Client: The target is a DUF465 domain-containing protein from Sphingomonadales: MSQHTPNELTKIFARDREVVTRLKASDAHFARLADEYHEVNRQVHRIEAETEAASDERFETLKKQRLKLLDELTAIVSHARTAA

The starting nanobody, numbered sequentially along its chain, is: EVQLVESGGGLVQPGGSLTLSCAASGFTFSRFLMAWYRQAPGKKRELVAGVSRFGNTLYMDSVKGRFTISRDNAKNSVYLQMNSLRAEDTAVYYCAAEELFSTDLSYWGQGTLVTVSS

In silico complex, binder last:
């Protein structure tokens, strides 16, 4: 079995699984941001696992991008939780 | 008049600890990603750690497990707890505020010196 990628959204939002499932199905903006997060997180993991080379600057940029995406996803989940 | 004022730097022995603080004013603190950067002599400034509006964090590999970033939005402050300090951590540490998804609005402090003596 492949090792799990750390920082997956399913673990981060474990307490909001039903909200996340609904948003992925019904909110195209959320779905797009979630896909972007997954892609950036996968790149960060490859660099951390040394299966892909990257400059220090690129690695910094990717980590910041991941954090900014997570911040926006968190805002959407929090809003949907209180609206339900 | 945006201000970011770092404090807590000093001289510390290897293996020691320091807490850096950054007090912010003049902008809506809760709308910004906060970060610590450092610059060692002869090197370019590098990211150390960041914390989002909602408390999500990042750490560069060189400090992961040793440093902890946190923020207190009620006090407009961000902190860096530094443990297990090493000689390579010697640098001027800068507090920075970055608006989410924008490169046009960043604020920087003047820096606080951390020296880890061997």
């Amino acid at each position: 079995m492949s090792q799990h990628t750390p920082n997956e959204l399913t673990k981060i939002f474990a307490r909001d699984r039903e909200v996340v499932t609904r948003l992925k199905a019904s909110d195209a903006h959320f779905a797009r941001l979630a896909d972007e997060y997954h892609e950036v997180n996968r790149q960060v993991h490859r660099i951390e696992a040394e299966t892909e080379a990257a400059s220090d600057e690129r690695f910094e940029t990717l980590k910041k991008q991941r954090l900014k995406l997570l911040d926006e996803l968190t805002a959407i989940v929090s809003h949907a939780r209180t609206a339900a | 008049e945006v201000q970011l004022v770092e404090s807590g730097g000093g001289l510390v022995q290897p293996g020691g600890s320091l807490t850096l603080s950054c007090a912010a004013s003049g902008f809506t603190f809760s709308r910004f990603l906060m970060a610590w950067y450092r610059q060692a002599p002869g090197k370019k400034r590098e990211l150390v750690a960041g914390v989002s509006r909602f408390g999500n964090t990042l750490y560069m590999d060189s400090v992961k497990g040793r440093f902890t970033i946190s923020r207190d939005n009620a006090k407009n402050s961000v902190y860096l707890q530094m443990n297990s300090l090493r000689a390579e951590d010697t640098a001027v540490y800068y507090c920075a505020a970055e608006e989410l998804f924008s490169t046009d609005l960043s604020y920087w402090g003047q820096g606080t010196l951390v020296t880890v003596s061997s």

All structures and outcomes here are computed, not measured.

The first round makes two replacements in the binder's CDR2, R53P and F54Y. R53 forms a salt bridge and a backbone hydrogen bond with target D71, while F54 rests against target D71, T74 and A75. Is the variant predicted to bind more tightly than the start?

Consultant: Yes, more tightly, so it becomes the working design. P53 touches target D71 without the salt bridge. Y54 keeps the ring's packing, bonds to D71 through the backbone and adds a hydrogen bond to target H79. Its hydroxyl may help, but either replacement could be responsible.

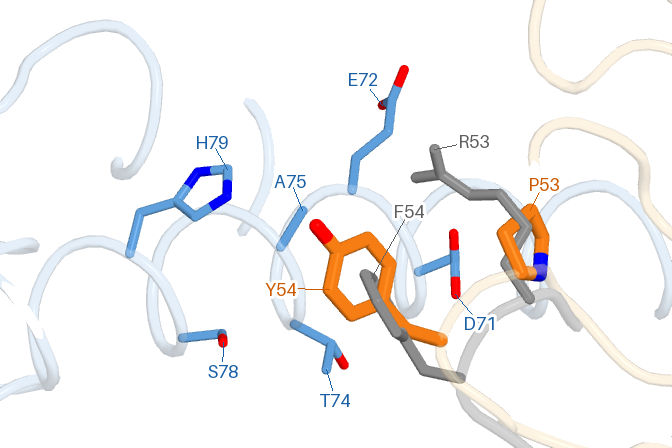
F54Y and R53P near target D71, T74, A75 and H79, with old side chains gray, new ones orange and target residues blue. Only one of the repeated predictions is pictured each time, with dashes for its possible hydrogen bonds; some don't hold up in repeat predictions, and the text doesn't count them.

Client: Y54I replaces that tyrosine, which spans target D71 to H79. What is your best estimate of its effect on binding?

Consultant: It weakens it greatly, by this estimate. Isoleucine still touches target D71 and T74, but loses A75 and both hydrogen bonds. A short, branched side chain probably covers too little of this helix.

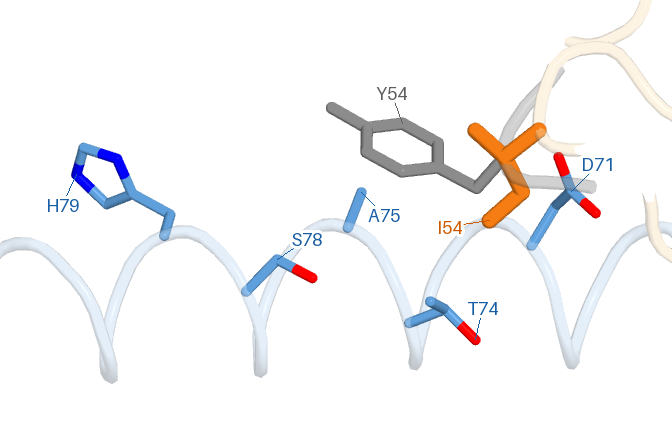
Y54I beside target D71, T74, A75 and H79.

Client: Next come P53L, Y54G and L58D. P53 and Y54 both meet target D71, and L58, also in CDR2, lies against target K63, K64 and L67. Is the set positive, negative or null for predicted affinity?

Consultant: Strongly negative, most likely. L53 and G54 make only backbone bonds to target D71. D58 gains salt bridges to target K63 and R66 but loses K64. Those charge pairs apparently cannot repay the lost packing.

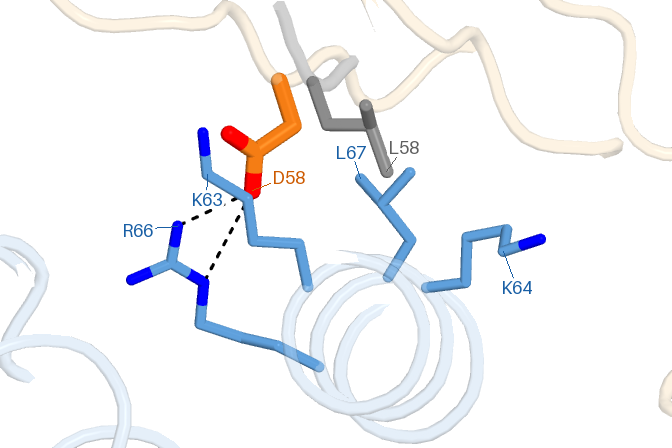
L58D among target K63, K64, R66 and L67.

Client: P53Y and Y54R change the pair covering target D71, T74 and A75. Should this variant bind more tightly than the working design?

Consultant: No, less tightly, the prediction says. Y53 only grazes target D71. R54 keeps the backbone bond and contact with target D71 and A75, but loses T74 and H79. Arginine's length may partly stand in for the ring, though the two replacements cannot be separated.

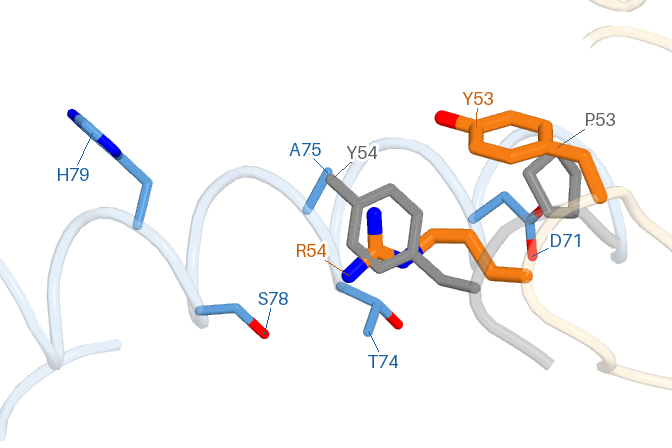
Y54R and P53Y near target D71, T74 and A75.

Client: Now take Y59F in CDR2 with F101V and L105E in CDR3. Y59 brushes target K63, F101 touches target E72, and L105 has no stable contact. Would you estimate that binding is strengthened, weakened or preserved?

Consultant: Strengthened, by this estimate, and all three enter the working design. Binder F59 still brushes target K63, while V101 and E105 make no lasting contact, and P53 eases away from target D71. The contacts do not explain the gain.

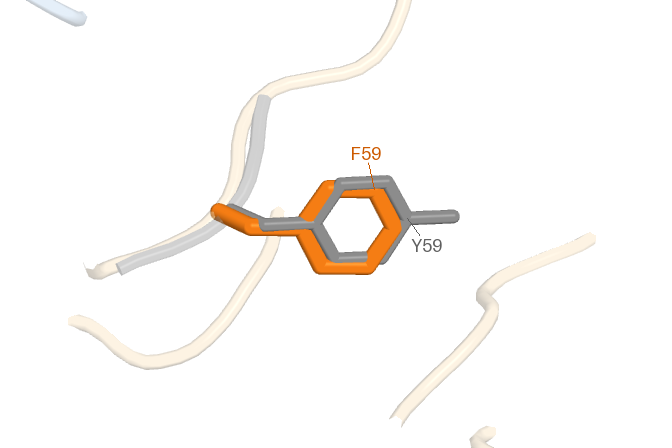
Y59F on the binder, with no target residue close enough to draw.

Client: How do Y54P, F59M and E98D rate for affinity? Y54 covers target D71, T74 and A75, binder F59 skims target K63, and E98 in CDR3 forms a salt bridge with target K64.

Consultant: Strongly negative, as predicted, and no reliable bound arrangement emerges. Proline removes the aromatic ring and aspartate shortens the acid's reach, so either could plausibly contribute.

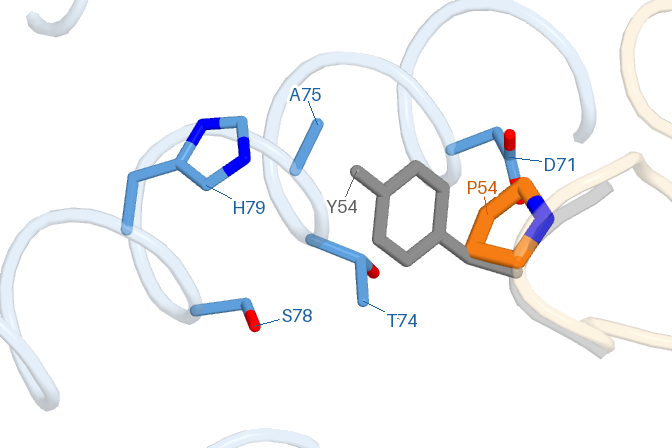
Y54P laid onto the earlier design's pose, near target D71, T74 and A75.

Client: Y54V alone replaces the ring lying over target D71, T74 and A75. Is tighter binding expected?

Consultant: No, much weaker binding is expected. Valine keeps the backbone bond to target D71 and touches D71 and T74, but like isoleucine it misses A75. That suggests the backbone bond is insufficient without side-chain reach.

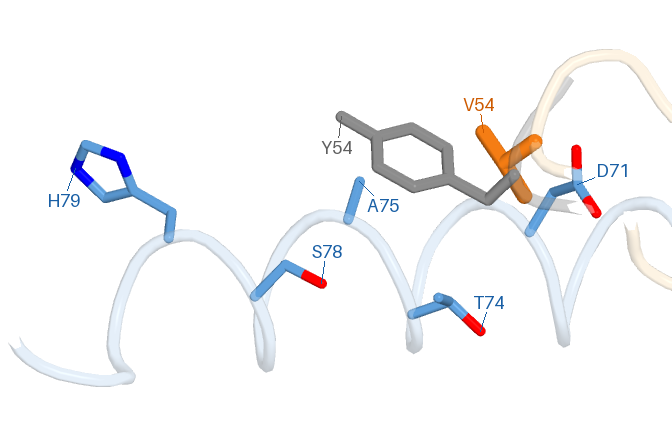
Y54V beside target D71, T74 and A75.

Client: This round pairs N56F with L58I. In CDR2, N56 touches target L70 and hydrogen-bonds to D71 and T74, while L58 meets target K63, K64 and L67. What is your estimate for binding?

Consultant: It is predicted to weaken. I58 keeps leucine's partners, and F56 lies against target L67, L70, D71 and T74 but makes neither hydrogen bond. Extra nonpolar contact may be a poor trade for those bonds, although isoleucine's different branching could also matter.

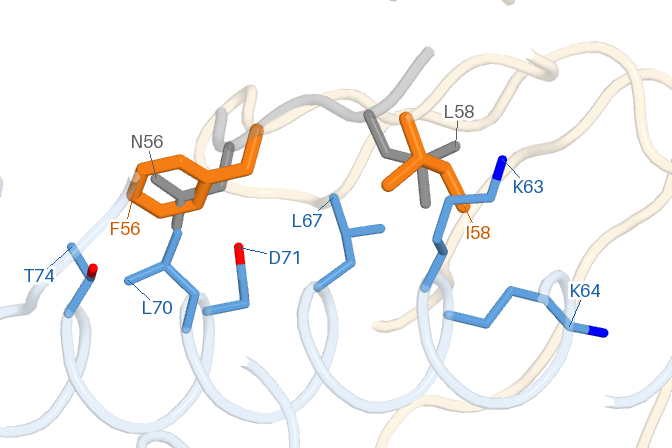
N56F and L58I along target K63, K64, L67, L70, D71 and T74.

Client: Rate S52R with F59E for predicted affinity. S52 in CDR2 sits against target L67 and D71 and hydrogen-bonds to the latter, while binder F59 hardly meets target K63.

Consultant: Strongly negative, most likely, and the binder cannot be placed with confidence. Arginine might seem a good partner for target D71, but it is probably too large for serine's space. This round does not isolate it.

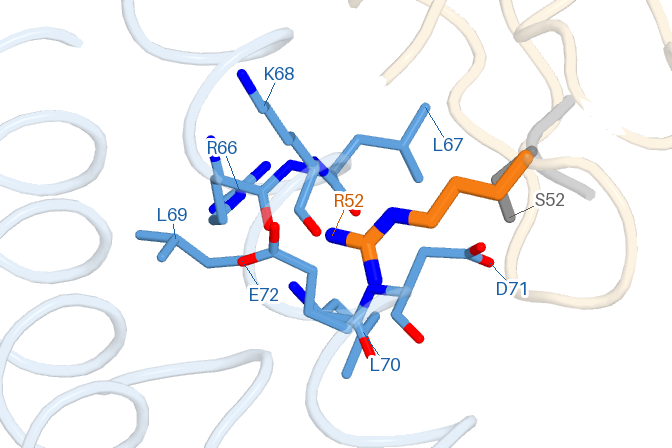
S52R laid onto the earlier design's pose, near target L67 and D71.

Client: P53Y and F59E alter binder residues that only graze target D71 and K63, respectively. Does the variant bind more tightly in the prediction?

Consultant: No, it is predicted to bind less tightly. E59 gains a backbone bond to target K63, but binder N56 loses its bond to target D71, and binder K64 its salt bridge to target E48. The cost may therefore be indirect.

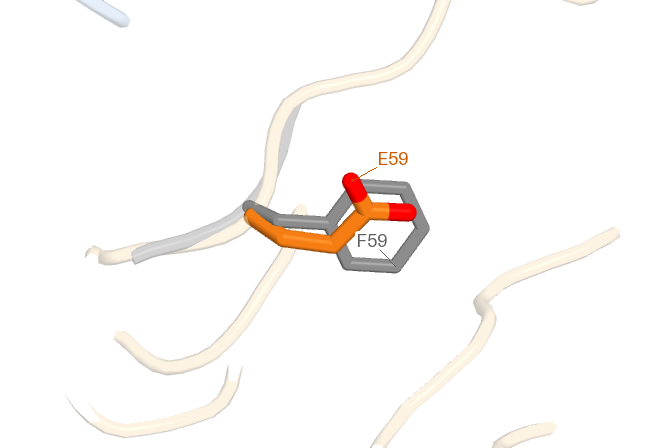
F59E on the binder, with no target residue near enough to show.

Client: What would you estimate for L58Y with E98S? L58 nestles against target K63, K64 and L67, and E98 pairs with that same K64.

Consultant: Binding weakens greatly, by this estimate, with no dependable model of the complex. Tyrosine may crowd the leucine's site, and serine gives up a complementary charge. Their shares are unknown.

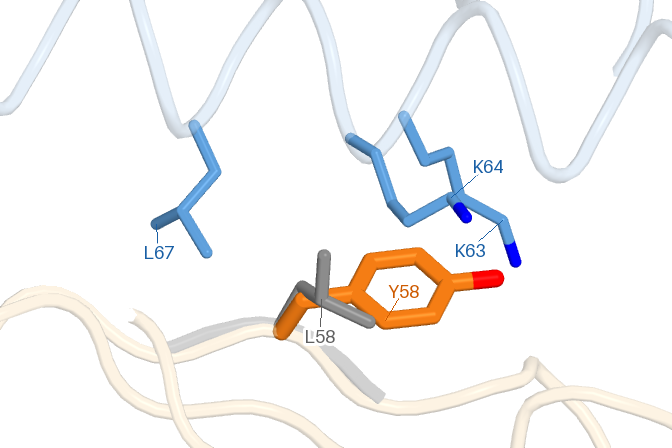
L58Y laid onto the earlier design's pose, beside target K63, K64 and L67.

Client: Next are S52R, N56Y and T57N. S52 bonds to target D71, N56 to target D71 and T74, and T57 lightly touches target L67. Positive, negative or null?

Consultant: Strongly negative for predicted affinity, and the binder's placement is uncertain. Two large side chains replace small polar ones, so crowding seems likely. Both variants containing S52R fare this way, though both carry other replacements.

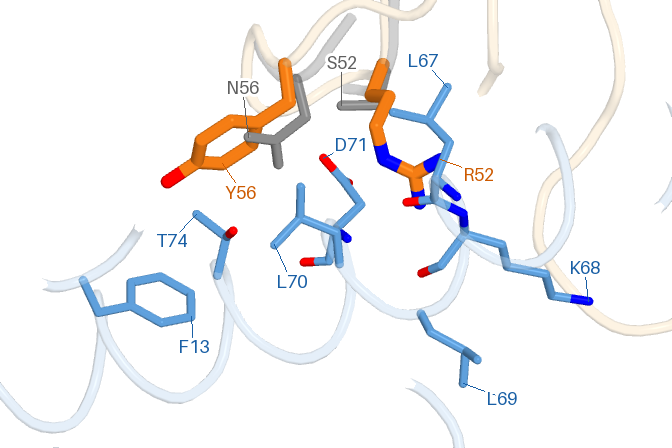
S52R and N56Y laid onto the earlier design's pose, near target L67, L70, D71 and T74.

Client: N56R alone changes the asparagine touching target L70 and bonding to D71 and T74. Is it modelled to bind more tightly?

Consultant: No, far less tightly in the model. R56 touches target L67 and L70 and keeps the T74 bond, but forms none with D71 despite its opposite charge. Binder K64 also loses its salt bridge to target E48. Fit appears to matter more here than charge.

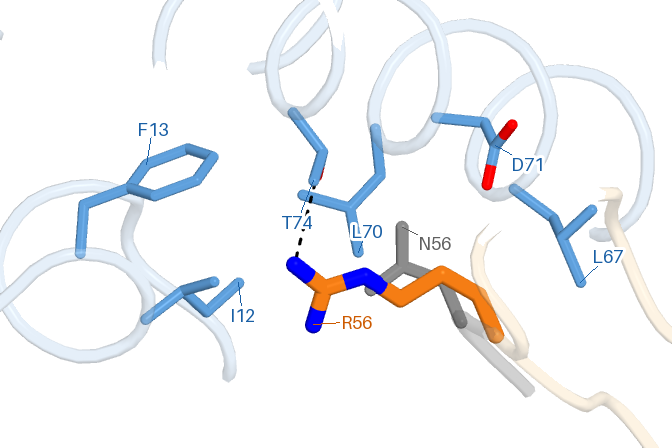
N56R near target L67, L70, D71 and T74.

Client: E105P replaces a CDR3 residue with no lasting target contact. Does it strengthen, weaken or preserve binding?

Consultant: It strengthens it, by this estimate, and joins the working design. P105 makes no lasting contact either. Elsewhere, binder L33 gains contact with target K68, S102 a backbone bond to that lysine, and P53 contact with target D71. Binder L100 loses its packing and N56 its bond to target D71. Proline restricts the backbone, so it may favor a different loop shape.

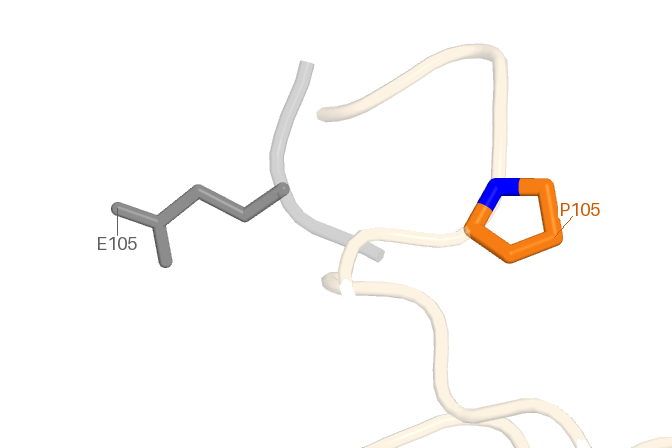
E105P with the old binder laid onto the new pose and no target residue close enough to draw.

Client: How does L58W rate for predicted affinity? The leucine lies against target K63, K64 and L67.

Consultant: Strongly negative, most likely, with no trustworthy bound arrangement. Tryptophan is hydrophobic too, so its bulk is the likelier problem, consistent with the round containing L58Y.

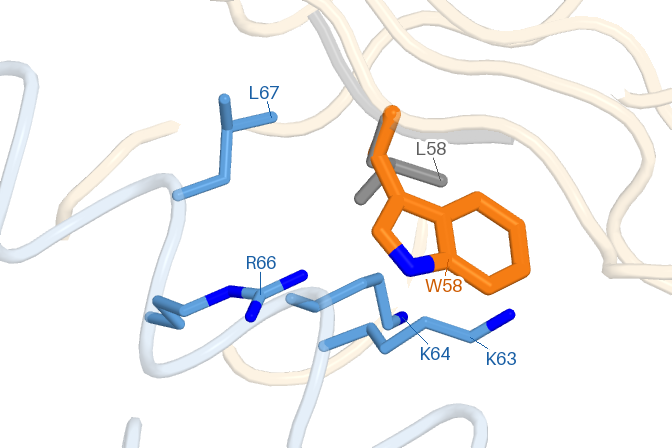
L58W laid onto the earlier design's pose, among target K63, K64, R66 and L67.

Client: With N56E, the outgoing asparagine touches target L70 and bonds to T74. Is the variant expected to bind more tightly than the working design?

Consultant: No, far less tightly, by this prediction. E56 keeps target L70 but loses the T74 bond. Glutamate is longer, lacks asparagine's hydrogen-bond donor and may be repelled by target D71.

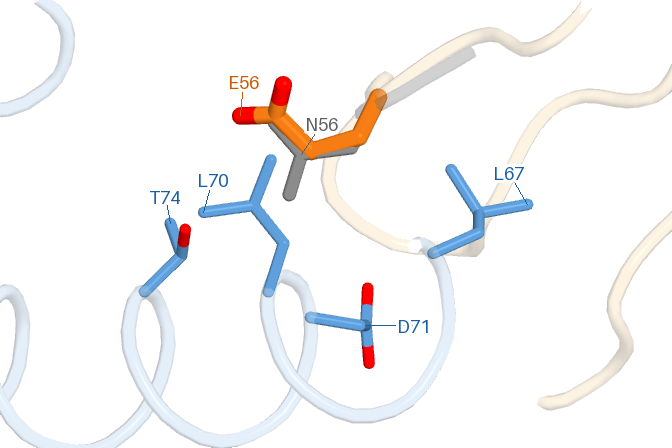
N56E near target L67, L70, D71 and T74.

Client: Which design ranks highest overall?

Consultant: The one carrying R53P, F54Y, Y59F, F101V and L105P, the last by way of glutamate. It is predicted to bind far better than the start, with a confidently modelled interface.

Its sequence is: EVQLVESGGGLVQPGGSLTLSCAASGFTFSRFLMAWYRQAPGKKRELVAGVSPYGNTLFMDSVKGRFTISRDNAKNSVYLQMNSLRAEDTAVYYCAAEELVSTDPSYWGQGTLVTVSS

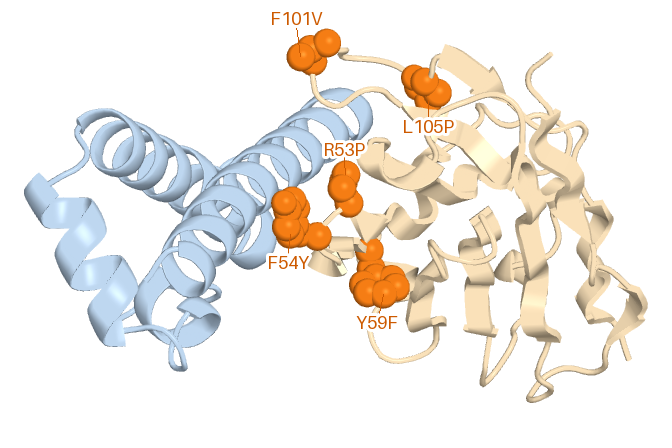
The whole final complex, with the target pale blue, the binder pale orange and side chains that differ from the start as orange spheres.

Client: What does this target want from a binder?

Consultant: The predictions favor a closely fitted CDR2 along the target's helical surface. That means tyrosine at binder position 54, reaching across target D71, T74 and A75, a compact, neutral asparagine at 56 beside target L70 and T74, and leucine at 58 against target K63, K64 and L67. Small, polar S52 at target D71 and acidic E98 at target K64 and K68 also look worth keeping, though neither is varied alone. Binder L33 and L47 add packing, and binder K44, D61 and K64 pair with target E57, K63 and E48, all untested by replacement. Proline at binder position 105 is favored over glutamate despite having no steady contact.

The predictions argue against short side chains at binder position 54, long charged ones at 56, bulky rings at 58 and, less certainly, arginine at 52.